Designing a small helical binder against the chaperone SecB

The target is SecB, a bacterial chaperone that holds newly made proteins unfolded before export. The site considered here poses a mixed chemical problem. Much of it is greasy, with aromatic rings on a strand and more rings, an isoleucine and a proline on a helix and its end. Set among them are polar features: asparagine side chains, an arginine, and backbone groups that can still hydrogen bond. A binder must cover the rings without leaving the polar groups unsatisfied. The complexes and the verdicts on them all come from computation; nothing here was measured at the bench.

The target chain reads: MEKAVFSFCNYYFTKAKIEFLEQPENDYRVNFIPKGEFCKEDSMFKLNLGVIVSSHKDDLETNIIEIECYAEFKFSEKKNLCDIPDFFFPNSIAIIFPYIRAFISTLSLQANRCPIILPTMNLTSLQEELKNNTIEK

The starting binder, a 64-residue helical miniprotein, reads: SESLAERFQRAQDQKARFAALNRFLEEADEETFSAFADKWMSASDVAEMARVIREFEERLERQR

Computed backbone of the complex, before any changes:
Amino acid sequence: MEKAVFSFCNYYFTKAKIEFLEQPENDYRVNFIPKGEFCKEDSMFKLNLGVIVSSHKDDLETNIIEIECYAEFKFSEKKNLCDIPDFFFPNSIAIIFPYIRAFISTLSLQANRCPIILPTMNLTSLQEELKNNTIEK
Amino acid sequence: SESLAERFQRAQDQKARFAALNRFLEEADEETFSAFADKWMSASDVAEMARVIREFEERLERQR
């Protein structure tokens, strides 16, 4: 049994794009694009989570919200990428998820539209995608 | 003495909230962290986040 020996250091958004349709749409889909970068020199893991909210109408897909979020985690012990415990990958995504949900709901509310509230997600495929798109530097 | 959950909920900026959260994360084992993250992911505001922290503070106390 291994303790989670790391700190959640920071998060920030680098992209927030909204393009709401003139006629409101209530049916939307959410896609996530996770990527990781691990720097073994300082034991920093940088999570990048892209979020695309799209409307599907008349066989046309339109992106109405595009977000990019970064989150930084620091491990207390020096590690290589292969030494990062498997449980970190899904759970780092879960840690930042409420902040992304709040950001998106704030954007829709500030635009005087019905709030878009992200649903809870199954992390199984996201964690696999994160692992596959994580590089060591 | 103020609990980590109370400290998190009372915090007026993200730096103070990170400090409270990180003190919890440093003490959680793999199983506790995963269970915590699963509930944390569904929180929709600061009060719900603090409630999740409180629940898991209590779990850690029982495991000692």

On the target, Phe6, Phe8 and Tyr11 lie on strands, Phe87, Asn91 and Ile95 on a helix, and Pro98, Tyr99 and Arg101 toward that helix's far end. The starting binder was modelled with its second and third helices across this surface and its fourth helix touching the edge.

The first mutant was p.Trp40Phe + p.Ala43Trp. In the parent, binder Trp40 lay against target Ile95, Pro98 and Tyr99, and its side chain hydrogen bonded to the backbone of Ile95. Binder Ala43, in a loop, used its own backbone to hydrogen bond with target Arg101. The predicted effect was strongly negative, and the parent stayed in place. The model gave no dependable placement for the mutant, so there are no new contacts to read. One possible reason is the bulk of a tryptophan in a loop that had held an alanine, though the loss of Trp40 is an equal suspect.

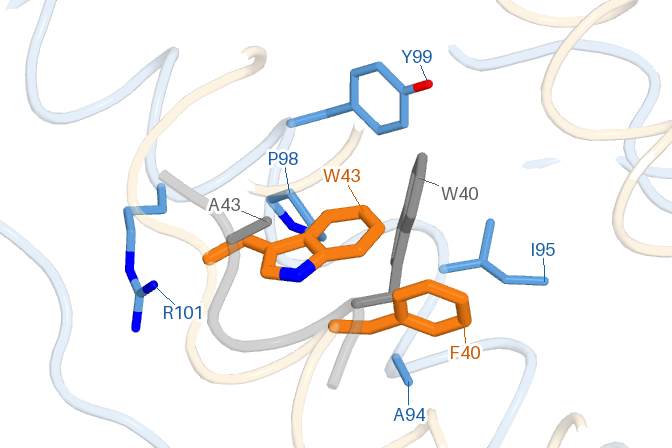
Close-up of p.Trp40Phe and p.Ala43Trp, with the old side chains in gray, the new ones in orange and target residues Ala94, Ile95, Pro98, Tyr99 and Arg101 in blue. Each close-up shows one of several predicted models, with close polar atoms joined by dashes; only those that persist from model to model count as bonds in the text.

Next came p.Trp40Phe + p.Ser44Asp, again on the starting design. Binder Ser44 had only grazed target Arg101. This mutant scored far below the parent and was dropped. Phe40 still met Ile95 and Pro98 but lost Tyr99 and the hydrogen bond, while Asp44 formed a salt bridge with Arg101, and binder Leu21 came to rest on target Phe8. Phenylalanine is smaller than tryptophan and has no polar group on its side chain, which may be why the new salt bridge did not compensate.

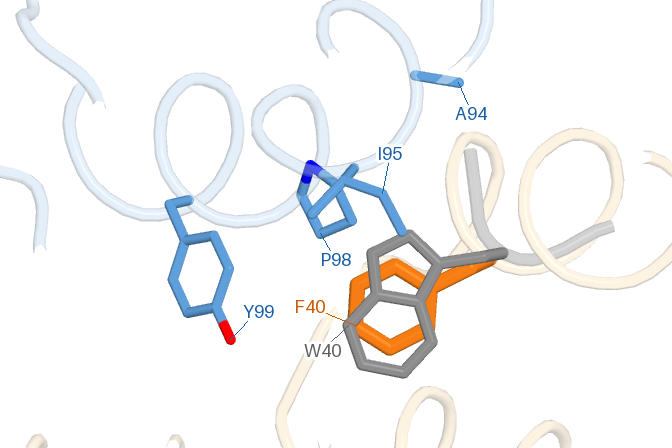
Close-up of p.Trp40Phe with target residues Ala94, Ile95, Pro98 and Tyr99.

The third mutant, p.Phe18Tyr + p.Asp29Ala, touched the second helix and the loop after it. Binder Phe18 sat against target Phe8, Cys9, Asn10 and Tyr11, and binder Asp29 against target Met1. Computed binding went down sharply, so the parent was kept. The complex could not be placed reliably. Tyrosine adds a polar hydroxyl to a ring that had been among largely greasy neighbors, a plausible cost, but the Asp29 change is not ruled out.

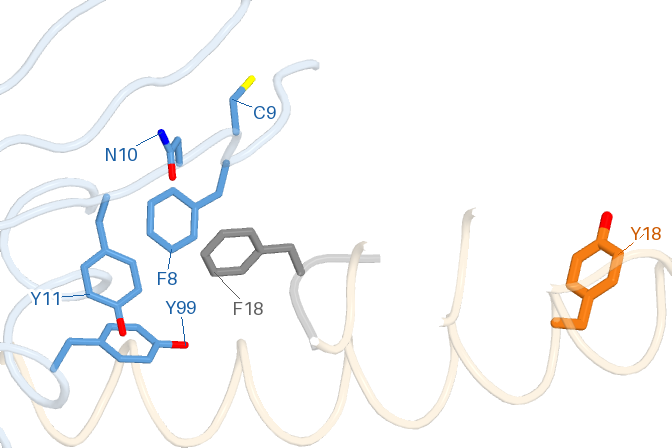
Close-up of p.Phe18Tyr, laid onto the earlier design's pose, with target residues Phe8, Cys9, Asn10, Tyr11 and Tyr99.

In p.Glu26Ala + p.Ser34Asn, binder Glu26 had been at the margin near target Lys3 and Ala4, and binder Ser34 hydrogen bonded to target Asn91. This pair outperformed the parent in silico, and both changes were carried forward. Asn34 kept the hydrogen bond to Asn91, Ala26 stayed marginal near Lys3, and binder Gln14 lost its packing against Tyr11. The listed contacts do not explain the gain; they show only that asparagine, also polar, can do serine's job here.

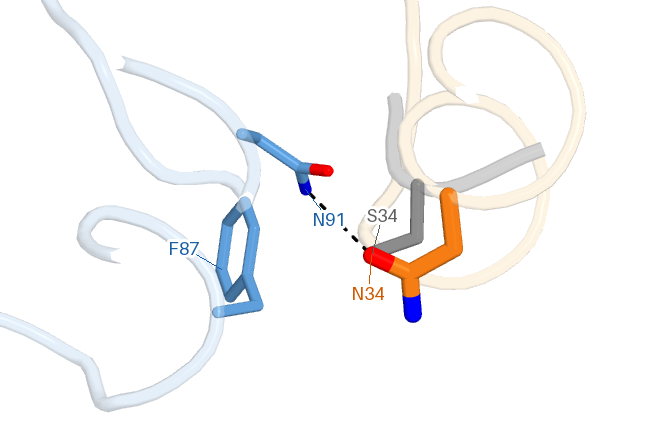
Close-up of p.Ser34Asn with target residues Phe87 and Asn91.

From this new parent came p.Ala28Leu + p.Glu31Asp + p.Ala37Met + p.Trp40Tyr. Residues 28 and 31 had no steady contact with the target, Ala37 rested on target Asn91, and Trp40 still held Ile95 and Pro98 as well as the hydrogen bond to the Ile95 backbone. Predicted affinity decreased by a large amount, and the parent stood. No trustworthy pose emerged. Tyrosine can hydrogen bond but is smaller than tryptophan, so lost coverage may have contributed; so may the much larger side chain at 37.

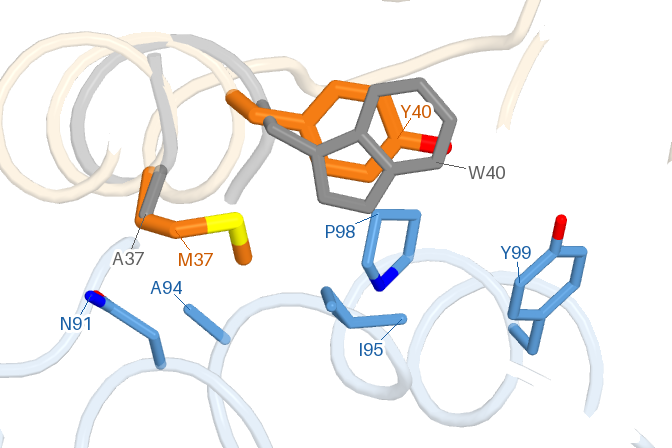
Close-up of p.Trp40Tyr and p.Ala37Met, laid onto the earlier design's pose, with target residues Asn91, Ala94, Ile95, Pro98 and Tyr99.

The mutant p.Asp29Leu + p.Glu30Asp followed. In this parent Asp29 made no lasting contact, while binder Glu30 lay along target Phe87. It underperformed in silico by a wide margin and was set aside, again without a pose worth interpreting. Aspartate is shorter than glutamate and may cover Phe87 less well, although the leucine at 29 could equally be at fault.

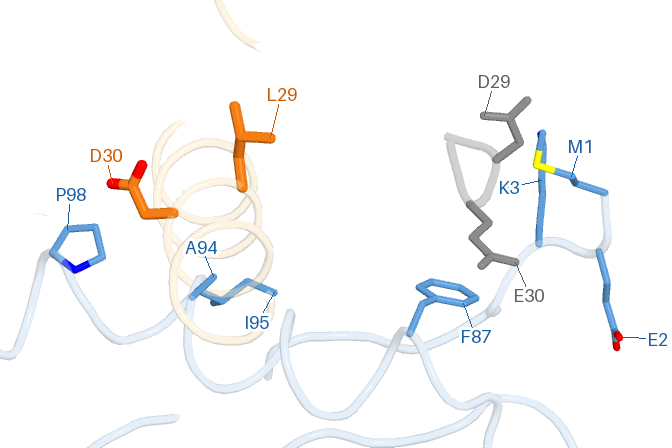
Close-up of p.Asp29Leu and p.Glu30Asp, laid onto the earlier design's pose, with target residues including Met1, Glu2, Lys3 and Phe87.

With p.Phe8Gln + p.Asp29Glu, the first helix was involved. Binder Phe8 had skimmed target Tyr99, and Asp29 was still free of steady contact. The mutant scored far below its parent, which remained the reference. Neither new side chain held the target. Elsewhere, binder Leu21 gained target Phe8 and Leu25 gained Phe6 and Ile95, but the hydrogen bonds from Gln14 to Tyr11 and from Asn34 to Asn91 disappeared, as did the contact of binder Phe33 with Phe6. Replacing a greasy ring with a polar amide at position 8 may have hurt, but the contacts do not show how it would cause such distant shifts.

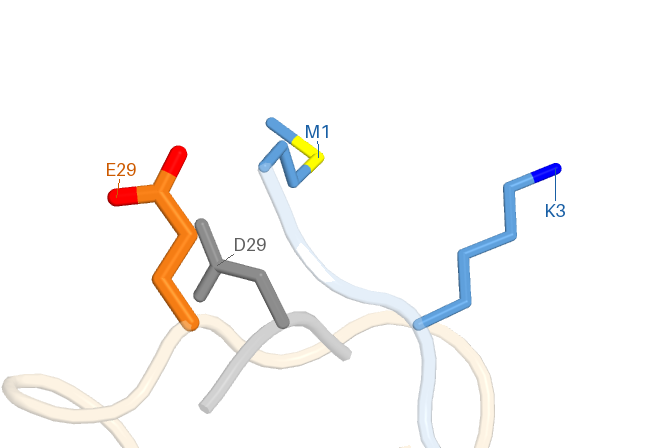
Close-up of p.Asp29Glu with target residues Met1 and Lys3.

Four changes were combined in p.Leu25Tyr + p.Glu27Arg + p.Glu30Val + p.Met41Leu. Leu25 had brushed target Ile95, Glu27 touched nothing steadily, and Glu30 covered Phe87. Met41 was buried among target Ala94, Phe97, Thr120, Met121 and Leu123, with its backbone hydrogen bonded to Arg101. The predicted effect was negative, and large, so nothing was carried over. The model could not settle the complex. Leucine is as greasy as methionine but shorter and branched, and may fill that pocket less well; with four changes, this is only one candidate.

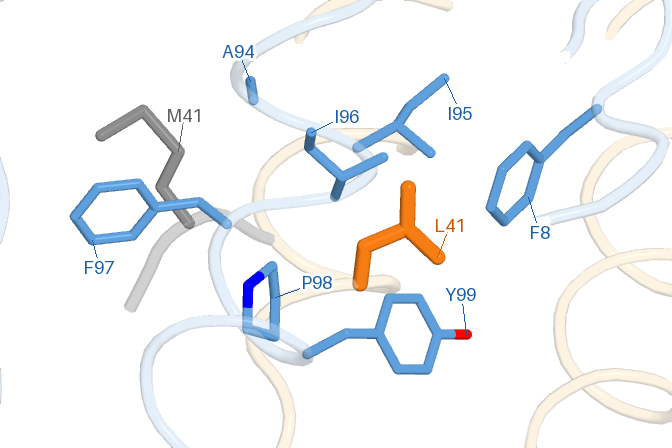
Close-up of p.Met41Leu, laid onto the earlier design's pose, with target residues including Ala94, Ile95, Phe97, Pro98 and Tyr99.

Then came p.Gln14Tyr + p.Asn22Phe + p.Phe33Leu + p.Ser44Glu. Gln14 hydrogen bonded to target Tyr11. Asn22 lay against target Ser7 and Phe8, and its side chain hydrogen bonded to the Phe8 backbone. Phe33 covered Phe6, Phe87, Asn91 and Ile95, while Ser44 skirted Arg101 and Ala102. Computed binding fell heavily, and the parent held. With no reliable pose, the cause stays open, but phenylalanine at 22 cannot make the hydrogen bond that asparagine made, which is a likely part of it.

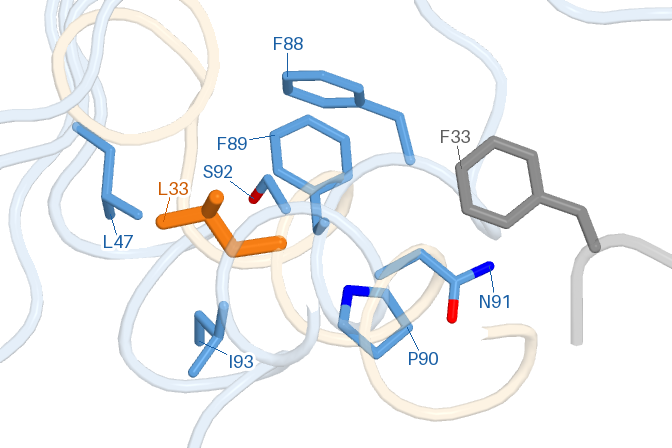
Close-up of p.Phe33Leu, laid onto the earlier design's pose, with target residues including Phe88, Phe89, Pro90 and Asn91.

The mutant p.Ala28Gln + p.Glu31Tyr altered two residues that had no steady contact with the target. It scored level with the parent, neither above nor below in any meaningful way, and was not adopted. Gln28 came only marginally near target Glu2, Tyr31 reached nothing, and Met41 lost its contact with Thr120. Side chains that do little at the interface would be expected to tolerate such swaps.

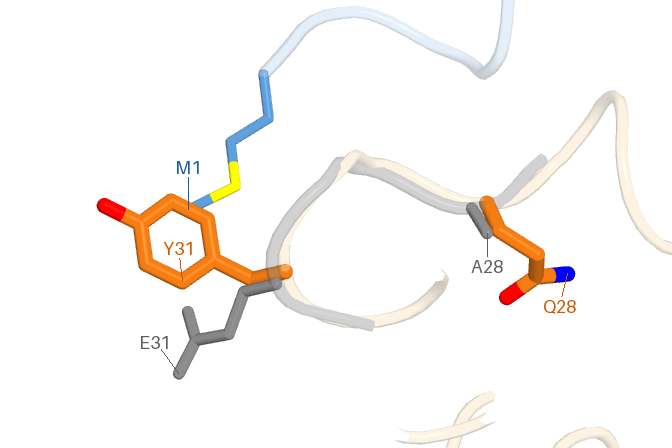
Close-up of p.Ala28Gln and p.Glu31Tyr with target residue Met1.

In p.Phe18Met + p.Ser44Glu, Phe18 still faced Phe8, Cys9, Asn10 and Tyr11, and Ser44 remained at the fringe near Arg101. Predicted affinity decreased greatly, leaving the parent unchanged, and no firm pose was found. Glutamate's charge should in principle suit arginine, so the loss of the aromatic ring at 18 is the likelier problem, though not a proven one.

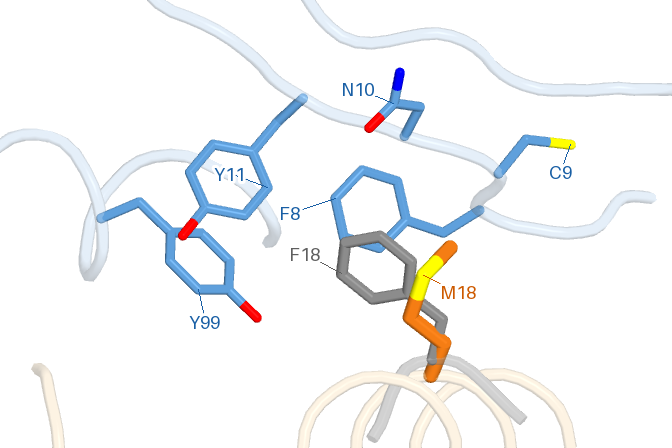
Close-up of p.Phe18Met with target residues Phe8, Cys9, Asn10, Tyr11 and Tyr99.

The same ring was replaced in p.Phe18Val + p.Asn22Glu + p.Glu31Asn + p.Ser42Thr. Besides the contacts of Phe18 and Asn22 already described, Ser42 hydrogen bonded to target Thr120; Glu31 had no steady contact. This mutant, too, scored far below the parent and was discarded, with no dependable placement. Valine is small and lacks a ring, and glutamate puts a negative charge beside Phe8; either could matter.

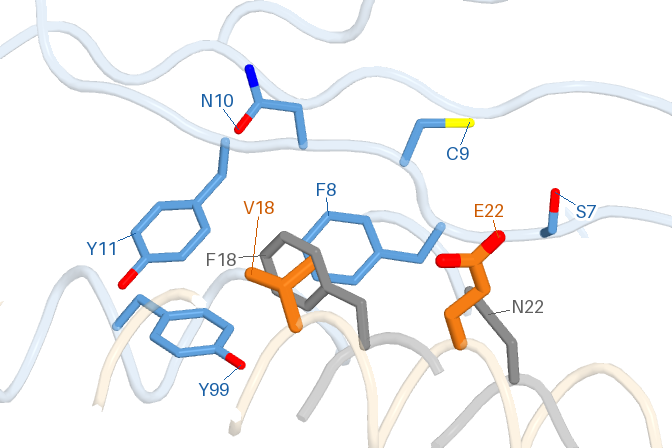
Close-up of p.Phe18Val and p.Asn22Glu with target residues Ser7, Phe8, Cys9, Asn10, Tyr11 and Tyr99.

For p.Ser42Gln + p.Met49Ile, the starting contacts were Ser42 with Thr120 and, on the fourth helix, Met49 against Pro98 and Tyr99. The mutant underperformed badly in silico, and the parent was retained. Ile49 kept both its neighbors, but Gln42 only skimmed Arg101 and Thr120. Leu21 gained Phe8, Leu25 gained Ile95, and Trp40 gained a hydrogen bond to the Ala94 backbone, while Phe33 lost Phe6 and Phe87 and Asn34 lost Asn91. Glutamine's greater size at 42 may have disturbed the fit.

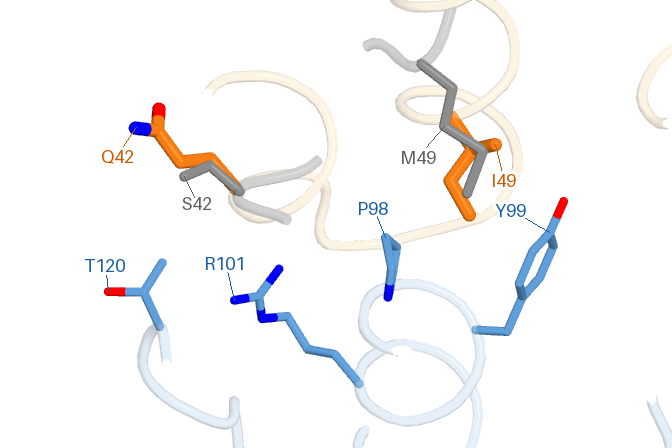
Close-up of p.Met49Ile and p.Ser42Gln with target residues Pro98, Tyr99, Arg101 and Thr120.

The mutant p.Phe33Leu + p.Ser42Ala changed the residue over Phe6, Phe87, Asn91 and Ile95, and the one bonded to Thr120. Computed binding went up, and both changes entered the parent. Leu33 kept all its neighbors but Ile95, Ala42 stayed loosely near Arg101 and Thr120, and Met41 lost Met121. On paper that is fewer contacts, so the list does not account for the improvement; leucine does at least keep the position greasy.

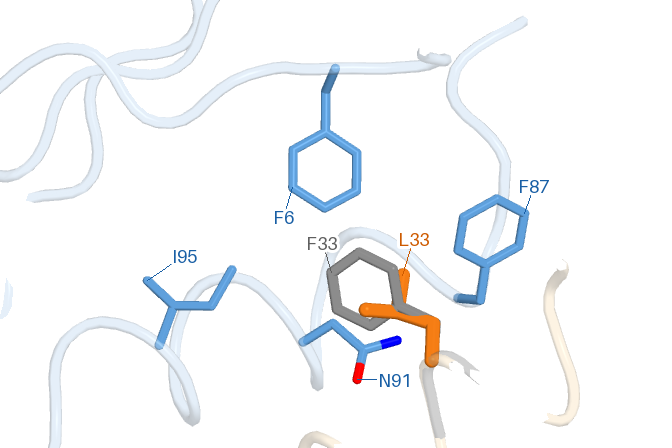
Close-up of p.Phe33Leu with target residues Phe6, Phe87, Asn91 and Ile95.

That position changed again in p.Leu33Gln + p.Met41Asn, where Leu33 lay on Phe6, Phe87 and Asn91, and Met41 on Ala94, Phe97, Thr120 and Leu123. The predicted effect was strongly negative; the parent was kept, and the pose was unreliable. Both replacements are polar, and asparagine is also shorter than methionine, so poorer cover of the greasy surface is a reasonable guess.

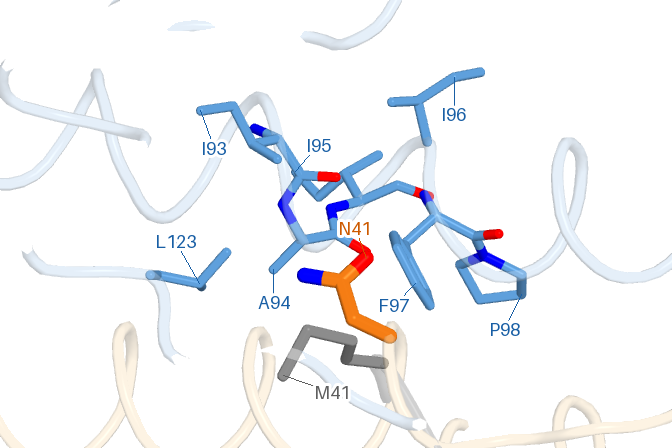
Close-up of p.Met41Asn, laid onto the earlier design's pose, with target residues including Ala94, Ile95, Phe97, Pro98 and Leu123.

In p.Glu27Asp + p.Leu33Lys, Glu27 had no steady partner and Leu33 had the neighbors just named. The mutant scored far below the parent and went no further. The binder was modelled in a different pose, with neither new residue in steady contact. A positive charge is a poor match for the rings of Phe6 and Phe87, which probably contributed.

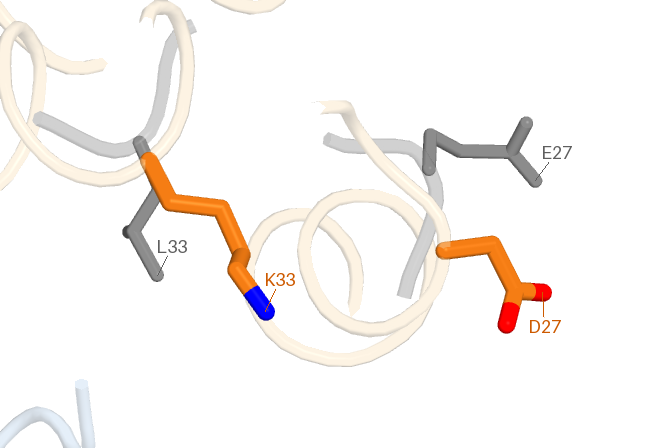
Close-up of p.Leu33Lys and p.Glu27Asp, with the old binder laid onto the new pose and no target residue close enough to be drawn.

The mutant p.Ala43Val + p.Met49Phe altered the Arg101 loop and the fourth helix, where Met49 met Pro98 and Tyr99. Predicted affinity decreased markedly, so the parent stayed. Val43 kept its backbone hydrogen bond to Arg101 and gained Pro98, but Phe49 held nothing. Leu21 and Leu25 picked up strand contacts, while Gln14 lost Tyr11 and Trp40 lost Ile95 altogether, hydrogen bond included. Phenylalanine is bulkier and more rigid than methionine, and may not fit at 49.

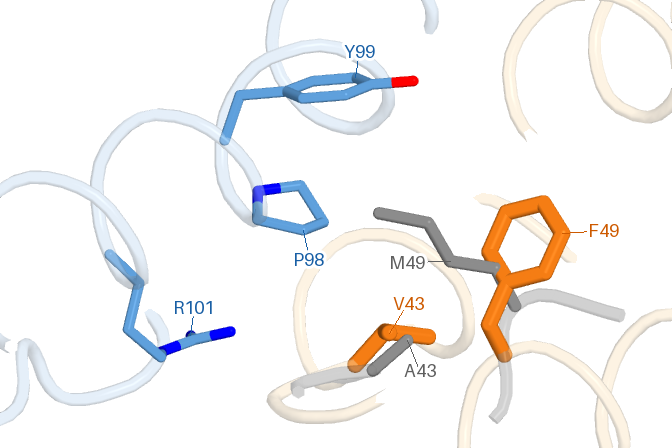
Close-up of p.Ala43Val and p.Met49Phe with target residues Pro98, Tyr99 and Arg101.

With p.Ala28Leu + p.Glu31Asp + p.Ala37Gly + p.Met41Gln, residues 28 and 31 again lacked steady contacts, Ala37 touched Asn91, and Met41 held Ala94, Phe97, Thr120 and Leu123. The mutant outperformed the parent in silico, and all four changes were kept. Gln41 preserved every one of those contacts and the backbone hydrogen bond to Arg101, and its side chain added a hydrogen bond to the Met121 backbone. Gly37 only grazed Asn91 and Ala94, and Ala43 gained Pro98. Glutamine is close to methionine in length but polar, so it may offer both cover and a hydrogen bond, though the four changes were not separated.

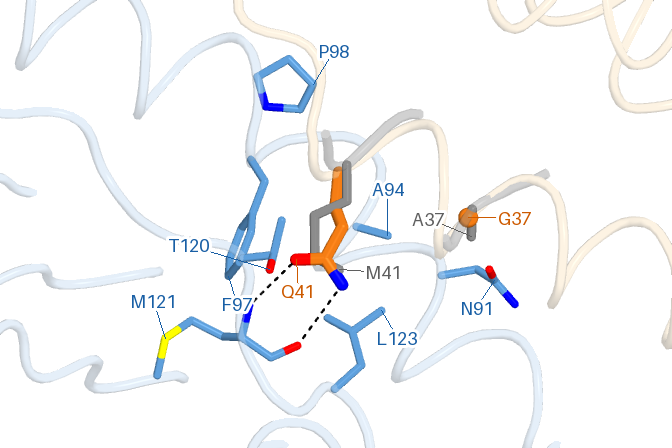
Close-up of p.Met41Gln and p.Ala37Gly with target residues Asn91, Ala94, Phe97, Pro98, Thr120, Met121 and Leu123.

This last mutant was the best overall, and was predicted to be far better than the starting design. Its sequence is: SESLAERFQRAQDQKARFAALNRFLAELDEDTLNAFGDKWQAASDVAEMARVIREFEERLERQR

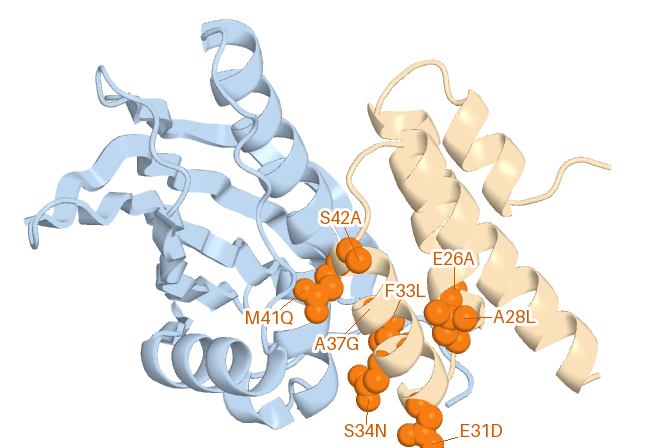
The whole final complex, with the target in pale blue, the binder in pale orange and the side chains that differ from the start as orange spheres.

What the predictions favor is a greasy core with a few well-placed polar groups. Position 18 appears to want phenylalanine against Phe8 and Tyr11: tyrosine, methionine and valine all came with large losses, though always beside other changes. Position 40 seems to want tryptophan, which combines broad cover with a hydrogen bond to the Ile95 backbone; mutants with phenylalanine or tyrosine there fell far behind. Position 33 should stay greasy. Leucine was in one improved mutant and one poor one, while glutamine and lysine appeared only in poor ones.

Position 41 favors a long, unbranched side chain, with glutamine in the best design and leucine and asparagine in losing combinations. Asparagine suits 22, beside Phe8, and 34, opposite Asn91. Methionine at 49 and a small residue at 43 are the safer choices, and at 42 alanine fared better than glutamine or threonine. Keeping Glu30 over Phe87 is prudent, as is keeping Asp29, though neither was tested alone. An added acid near Arg101 never rescued a mutant. Positions 28 and 31 look permissive, since the same changes there appeared in both a failed and an improved mutant. The main things to avoid are polar or charged groups over Phe6 and Phe87, and trading away the ring at 18 or the tryptophan at 40.